Q: A phenylalanine sits in a loop of the target, a DUF2789 domain-containing protein, amid a site rich in charged residues. What does a minibinder need in order to fit there?

Target: MNNPRPRMTHLFEQLGLDASEEAIAEFISTHQLDRDTFINDANYWTDAQRQFIEEKMKSDGEWAIVVDQLNESLHEDSVNQSK

Starting binder: SGYVTIRYPVPVPGEPDEFVYKEITVDLEEFERYLPPEKFAILQRKIARLREAVASATDVRSLLRAYWLAGFFLFFLEGLREEVEEEKERRRRQ

This is the structural model for those sequences.
């Protein structure tokens, strides 16, 4: 079981999003952010989703690690377009 | 006071390979005075981690990584500052 540590699927479930691997990959590819836009400031979150993300960003636990991983994935296009 | 300053890279808008440095200033004496020892230890570890990431940043990807880590650190500080203010208020009411 992957329940001892939060993972990307658990984050998507908590955000109320489809957590299948296909849905996560599609979300990431279609929701890319500018270099200057942190994950919590993305314009596509509901207030509840944004609050959850910000609460985890303030934490010192493994959830902060997962949110950090999603933030990095949401910037792959902006990083790859940089030289 | 016991201020610590951490420099971190910030991307220049419109310039894909350019970074400038900004500073985060942390009042360690204030945090130590008002935080539980366990949380203060976590703060110190996060400062060390951020400094290591900045020191190791040599290319665009690692500079952006250091920038994002600094952003996450600032959120953590915001949470700690809220805790400090609650503790100050608690002590004033005694």
């Amino acid at each position: 079981m992957n329940n001892p540590r939060p993972r990307m699927t658990h984050l998507f479930e908590q955000l109320g999003l489809d957590a299948s691997e296909e849905a996560i990959a599609e979300f990431i590819s279609t929701h890319q952010l500018d270099r200057d836009t942190f994950i919590n400031d993305a314009n596509y979150w509901t207030d509840a989703q944004r609050q959850f993300i910000e609460e985890k960003m303030k934490s010192d636990g493994e959830w902060a690690i997962v949110v950090d991983q999603l933030n990095e994935s949401l910037h792959e296009d902006s990083v790859n377009q940089s030289k | 006071s016991g201020y610590v300053t951490i420099r971190y890279p910030v991307p220049v808008p419109g310039e894909p390979d350019e970074f400038v440095y900004k500073e985060i200033t942390v009042d360690l004496e204030e945090f130590e005075r008002y935080l539980p020892p366990e949380k203060f230890a976590i703060l110190q570890r996060k400062i060390a981690r951020l400094r290591e990431a900045v020191a190791s940043a040599t290319d665009v990807r690692s500079l952006l990584r250091a920038y994002w880590l600094a952003g996450f650190f600032l959120f953590f500080l915001e949470g700690l500052r809220e805790e400090v203010e609650e503790e100050k208020e608690r002590r004033r009411r005694q």

A: Every structure and outcome here is a computed prediction, with no experiment behind it. The binder starts with its third helix along the site, its W68, F72 and F75 against the target. Each step edits the incumbent, the best design so far.

Q: What comes of E15D in a loop and R61K in helix 3?

A: Predicted binding is about unchanged, so the incumbent stays. Position 15 loses its backbone hydrogen bond to target R35. Lysine still touches target V79 but drops the salt bridge to E76. Neither bond seems essential.

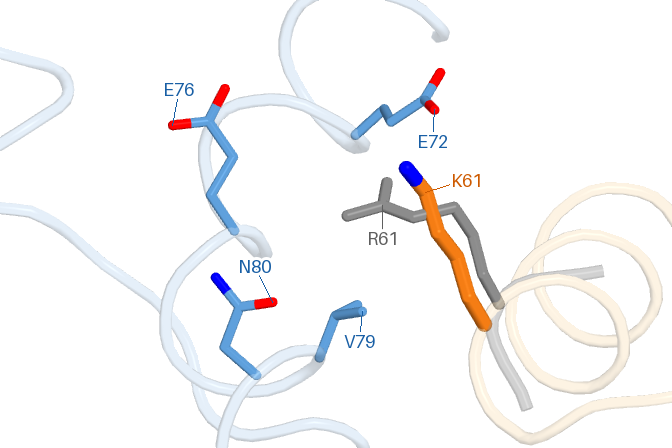
R61K, with the old side chain gray, the new one orange, and target E72, E76, V79 and N80 blue. Each close-up shows one of several predicted models, with close polar atoms joined by dashes; the discussion ignores those that don't recur across predictions.

Q: And R61M with F76Y, both in helix 3?

A: The pair scores below the incumbent. Originally R61 bridges to target E76 and F76 rests on target D60. The variant cannot be placed reliably, so contacts cannot explain the drop.

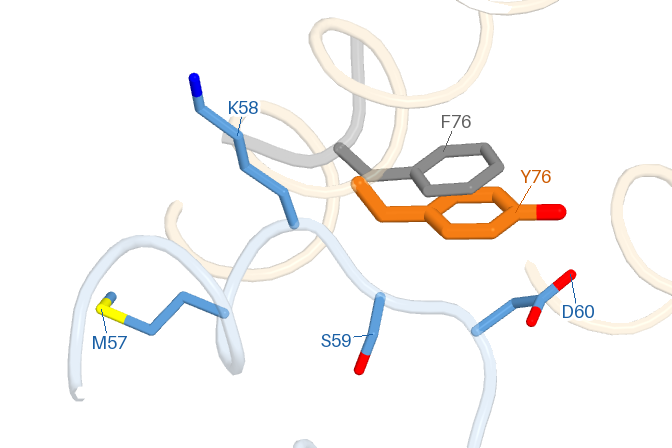
F76Y beside target M57, K58, S59 and D60.

Q: What about K46F in helix 2 and F75I in helix 3?

A: Predicted binding is far weaker, with no dependable pose. K46 only grazes target D60, whereas F75 lies against target N40, E54, M57 and K58. A shorter, branched isoleucine may cover that patch poorly, though either edit could be responsible.

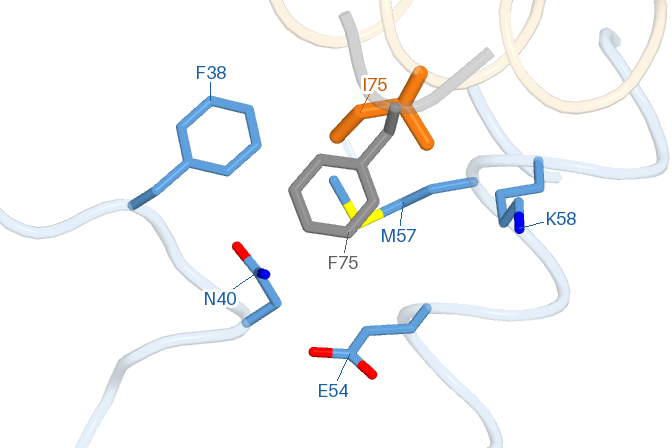
F75I among target F38, N40, E54, M57 and K58.

Q: How do V12W in the loop and F72H fare?

A: They score level with the incumbent and are not kept. Tryptophan finds no lasting contact where valine brushed target R35. Histidine gives up phenylalanine's packing on target V67 and N71, but touches A64 and hydrogen-bonds to D68 and the M57 backbone, perhaps an even trade.

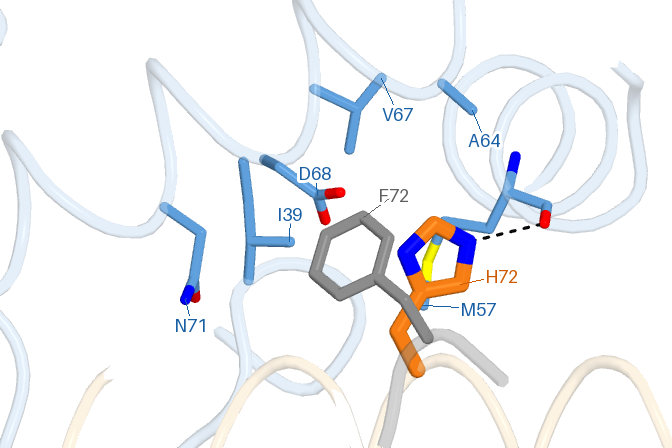
F72H with target M57, A64, V67, D68 and N71.

Q: Suppose helix 3 takes L64K and F72R?

A: The predicted effect is strongly negative, and the placement becomes uncertain. L64 normally lies on target R35 and V79, and F72 on the patch around target M57. Burying charges in those places is plausibly costly.

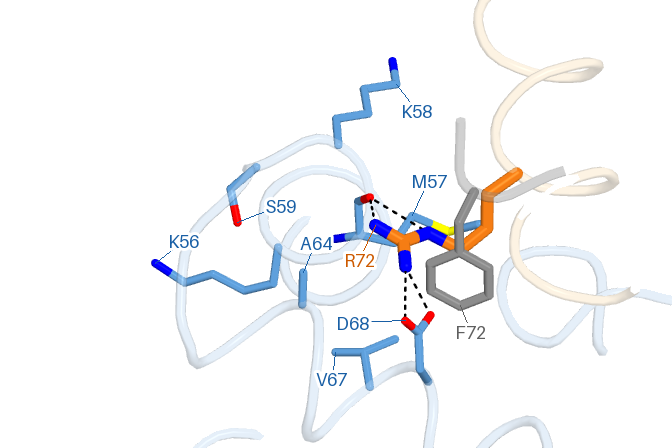
F72R near target M57, A64, V67 and D68.

Q: What about V60L and R65K, in the same helix?

A: The score hardly moves, and the incumbent stands. Leucine reaches target R35 where valine only skimmed S82. Lysine keeps arginine's salt bridge to target D68 and adds one to E72, without evident benefit.

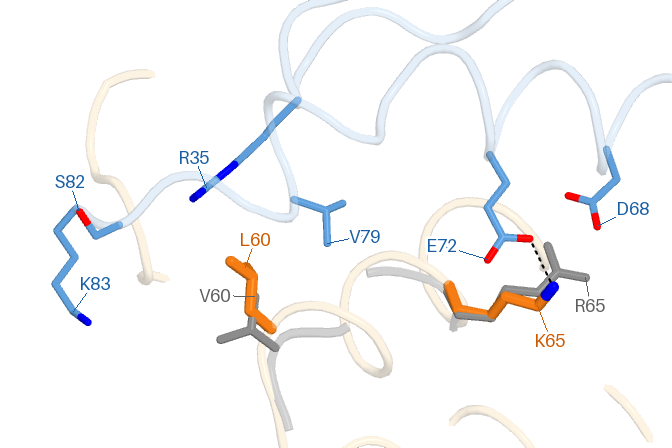
V60L and R65K with target R35, D68, E72 and S82.

Q: And R65Y with F75N?

A: This is expected to be a much weaker binder, and its pose is unresolved. The edits remove both the charge that pairs with target D68 and the ring covering target M57 and K58. Small, polar asparagine probably cannot replace that ring.

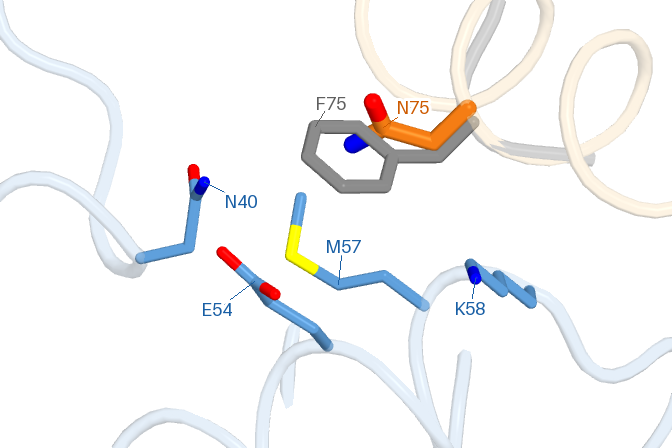
F75N, laid onto the earlier design's pose, with target N40, E54, M57 and K58.

Q: What do D17W in the loop and F72Y do?

A: The result is inferior by the score. Tryptophan settles on target S82 and K83, which aspartate scarcely reached, but tyrosine loses the packing on target V67 and N71. Binder P16 also lets go of target R35, so the cost could arise in either region.

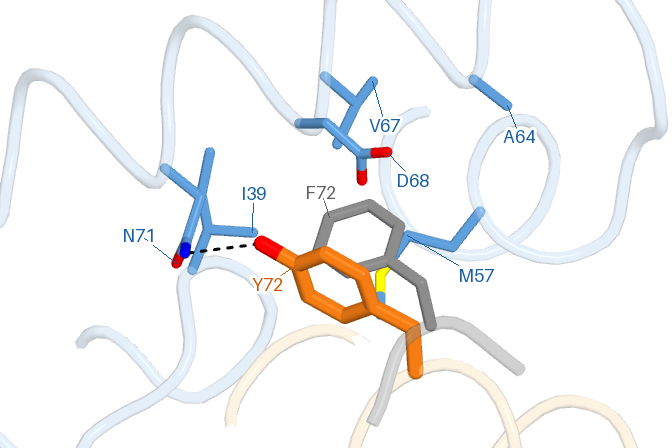
F72Y beside target M57, V67, D68 and N71.

Q: How about R61H and R65A?

A: Predicted binding is weaker. Histidine stays on target V79 and alanine makes no stable contact, so the salt bridges to target E76 and D68 both vanish. This acidic face seems to prefer some positive charge opposite it.

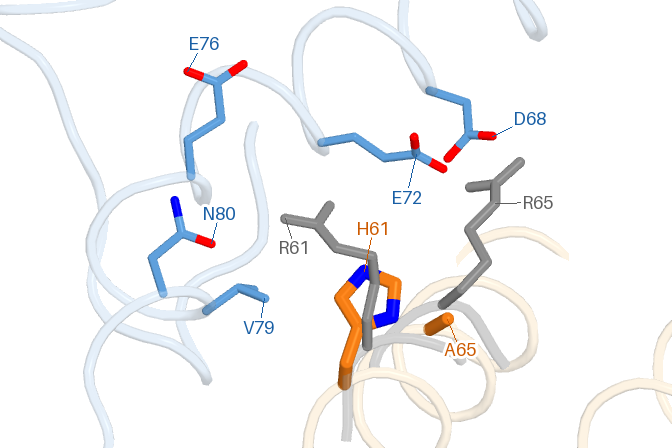
R61H and R65A facing target D68, E72, E76 and V79.

Q: What follows from W68Y and G71R in helix 3?

A: The variant scores above the incumbent and replaces it. Tyrosine keeps target H75, trading tryptophan's contacts with E72 and V79 for F38 and a hydrogen bond to the R35 backbone. Where glycine hardly reached target F38, the loop phenylalanine, arginine lies against it and pairs with D41. Binder F72 and F75 also meet that ring as Y67 leaves it. Enclosing it may explain the gain.

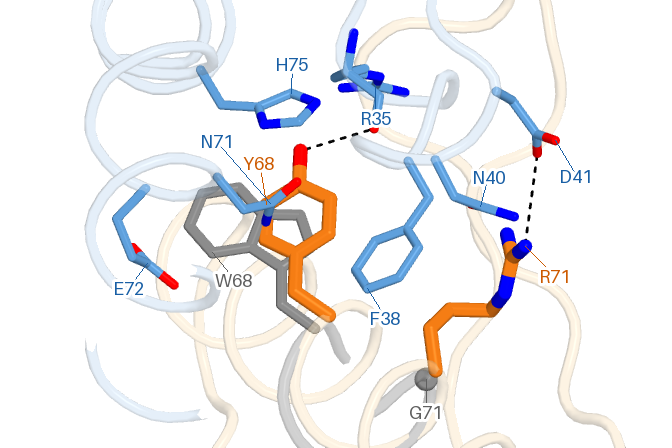
W68Y and G71R with target R35, F38, D41 and H75.

Q: And restoring tryptophan with Y68W, alongside F72A?

A: That is superior by the score and becomes the incumbent, with R71 retained. Tryptophan loses tyrosine's hydrogen bond but spans target F38, E72, H75 and V79. Alanine surrenders most of the packing around target M57 and D68, so a ring at 72 appears dispensable here.

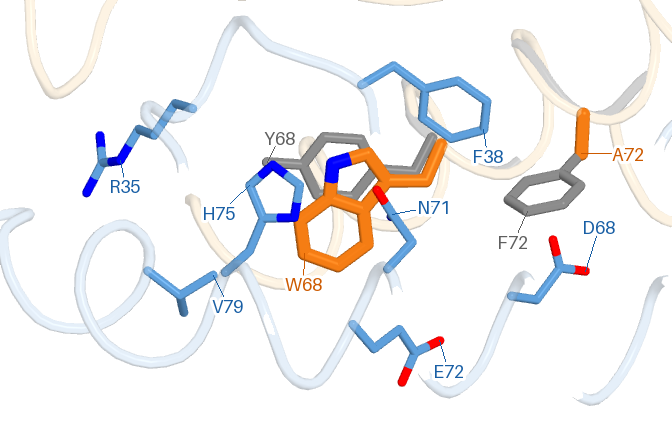
Y68W and F72A with target F38, D68, E72, H75 and V79.

Q: What about P16E in the loop with F76Y?

A: The predicted effect is negative. Glutamate preserves the backbone hydrogen bond to target R35 and adds contact with K83, while tyrosine stays on target D60. Binder K46 slips off that aspartate, but otherwise the contacts explain little.

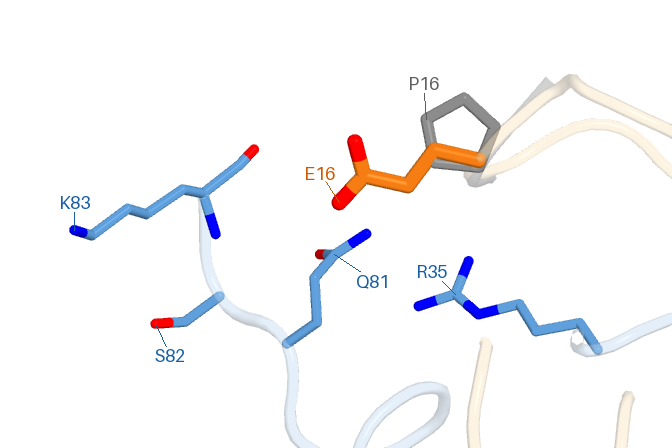
P16E near target R35, Q81, S82 and K83.

Q: And P11S in strand 1 with F76L?

A: They score far below the incumbent. Serine retains little of proline's contact with target D36, and position 76 shifts from target D60 to K58. Binder F75 loses target F38 and N40, suggesting a less snug helix despite new polar contacts elsewhere.

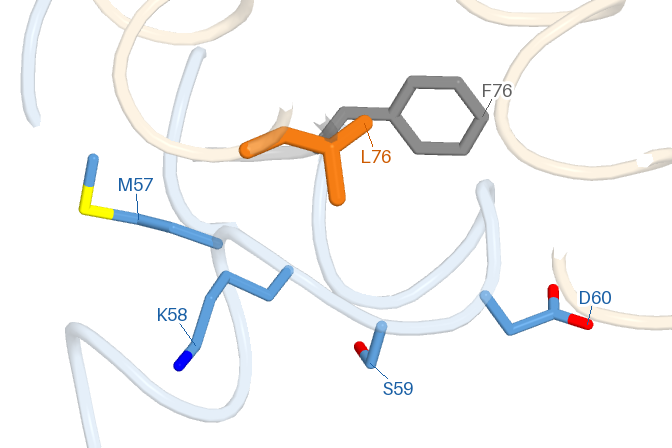
F76L beside target M57, K58, S59 and D60.

Q: How do R71Y and G79R in helix 3 turn out?

A: Much weaker binding is predicted. Tyrosine keeps target F38 but reduces the salt bridge with D41 to a hydrogen bond. Arginine brings a positive charge against target K58, which glycine only grazed. Lost attraction and new repulsion may both contribute.

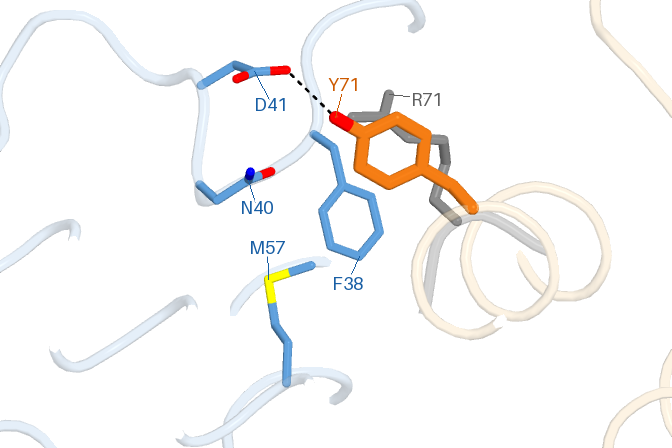
R71Y with target F38, N40, D41 and M57.

Q: What of V60A with W68Q?

A: The design is far inferior by the score. Position 60 is peripheral before and after. Glutamine hydrogen-bonds to target N71 and H75 but loses tryptophan's reach to E72 and V79. Those bonds probably cannot replace a broad ring.

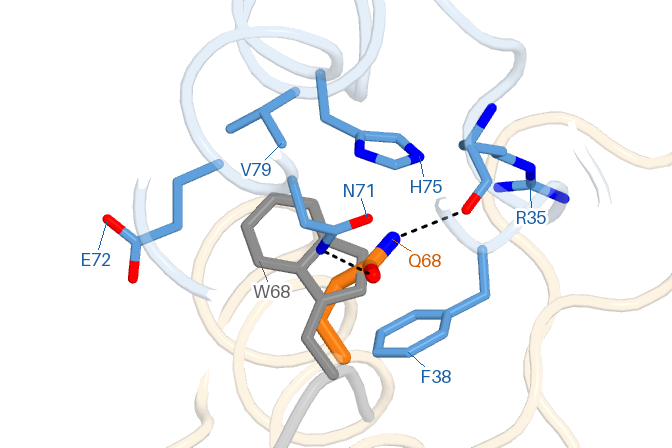
W68Q among target F38, N71, E72, H75 and V79.

Q: And A72M with F76Y?

A: The predicted effect is positive, giving a new incumbent. Methionine fills in against target F38, M57, A64 and D68, where alanine made little contact, and binder R65 bridges to target D68. Tyrosine rests on target D60 as phenylalanine did. Flexible, nonpolar methionine is the likelier cause, though no variant isolates it.

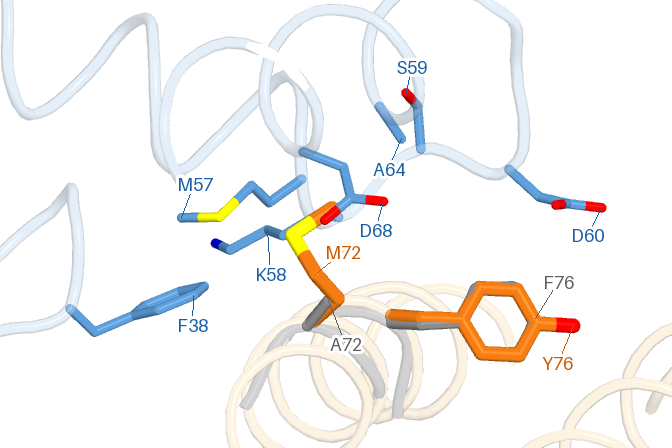
A72M and F76Y with target F38, M57, D60, A64 and D68.

Q: What happens with F75W and E82I in helix 3?

A: A far weaker binder is expected. Tryptophan keeps most of phenylalanine's partners but loses target F38. Isoleucine removes the salt bridge to target K58, which binder E78 also leaves. Either ring shape or lost charge could matter.

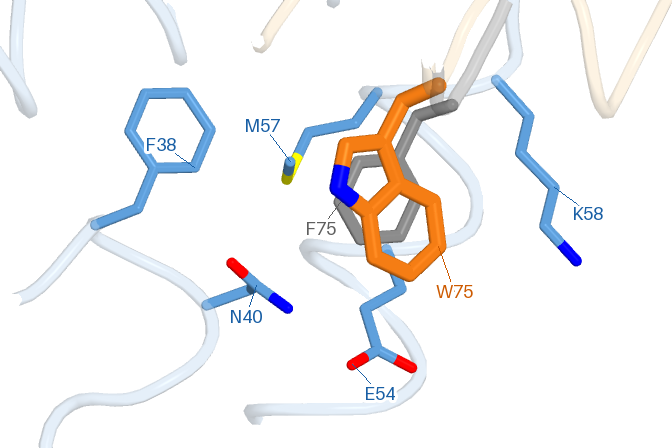
F75W among target F38, N40, E54, M57 and K58.

Q: And P11K with R61V?

A: The pair scores far below the incumbent. Lysine turns proline's packing on target D36 into a salt bridge, while valine keeps target V79 but loses arginine's hydrogen bond to N80. Binder R65 and F75 also part from target D68 and F38, respectively, losses that may outweigh the new bridge.

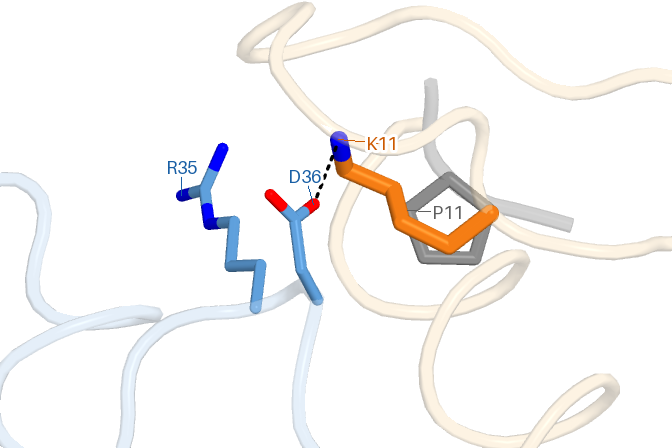
P11K beside target R35 and D36.

Q: Which design is best overall?

A: The incumbent carrying G71R, F72M and F76Y relative to the start. Its predicted binding is far stronger than the starting design's, and its interface is modelled with confidence.

Final binder: SGYVTIRYPVPVPGEPDEFVYKEITVDLEEFERYLPPEKFAILQRKIARLREAVASATDVRSLLRAYWLARMFLFYLEGLREEVEEEKERRRRQ

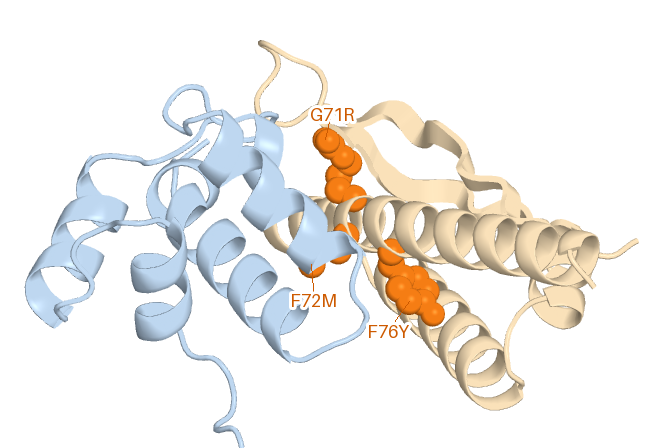
The final complex, with the target pale blue, the binder pale orange, and the side chains changed by G71R, F72M and F76Y as orange spheres.

Q: So what does this target want from a binder?

A: The predictions favor a helix that surrounds target F38, though paired edits make each position's role an inference. On the binder, that means a broad aromatic at 68, arginine at 71 to reach target D41, and phenylalanine at 75. Position 72 is more tolerant, with methionine in the best design, and 76 suits an aromatic ring against target D60.

Around that core, they favor long basic side chains at 61 and 65, proline at 11, and glutamates at 78 and 82 facing target K58. They argue against small polar residues at 68 or 75, a reshaped side chain at 75, charges at 64 and 72 together, and a positive charge beside target K58.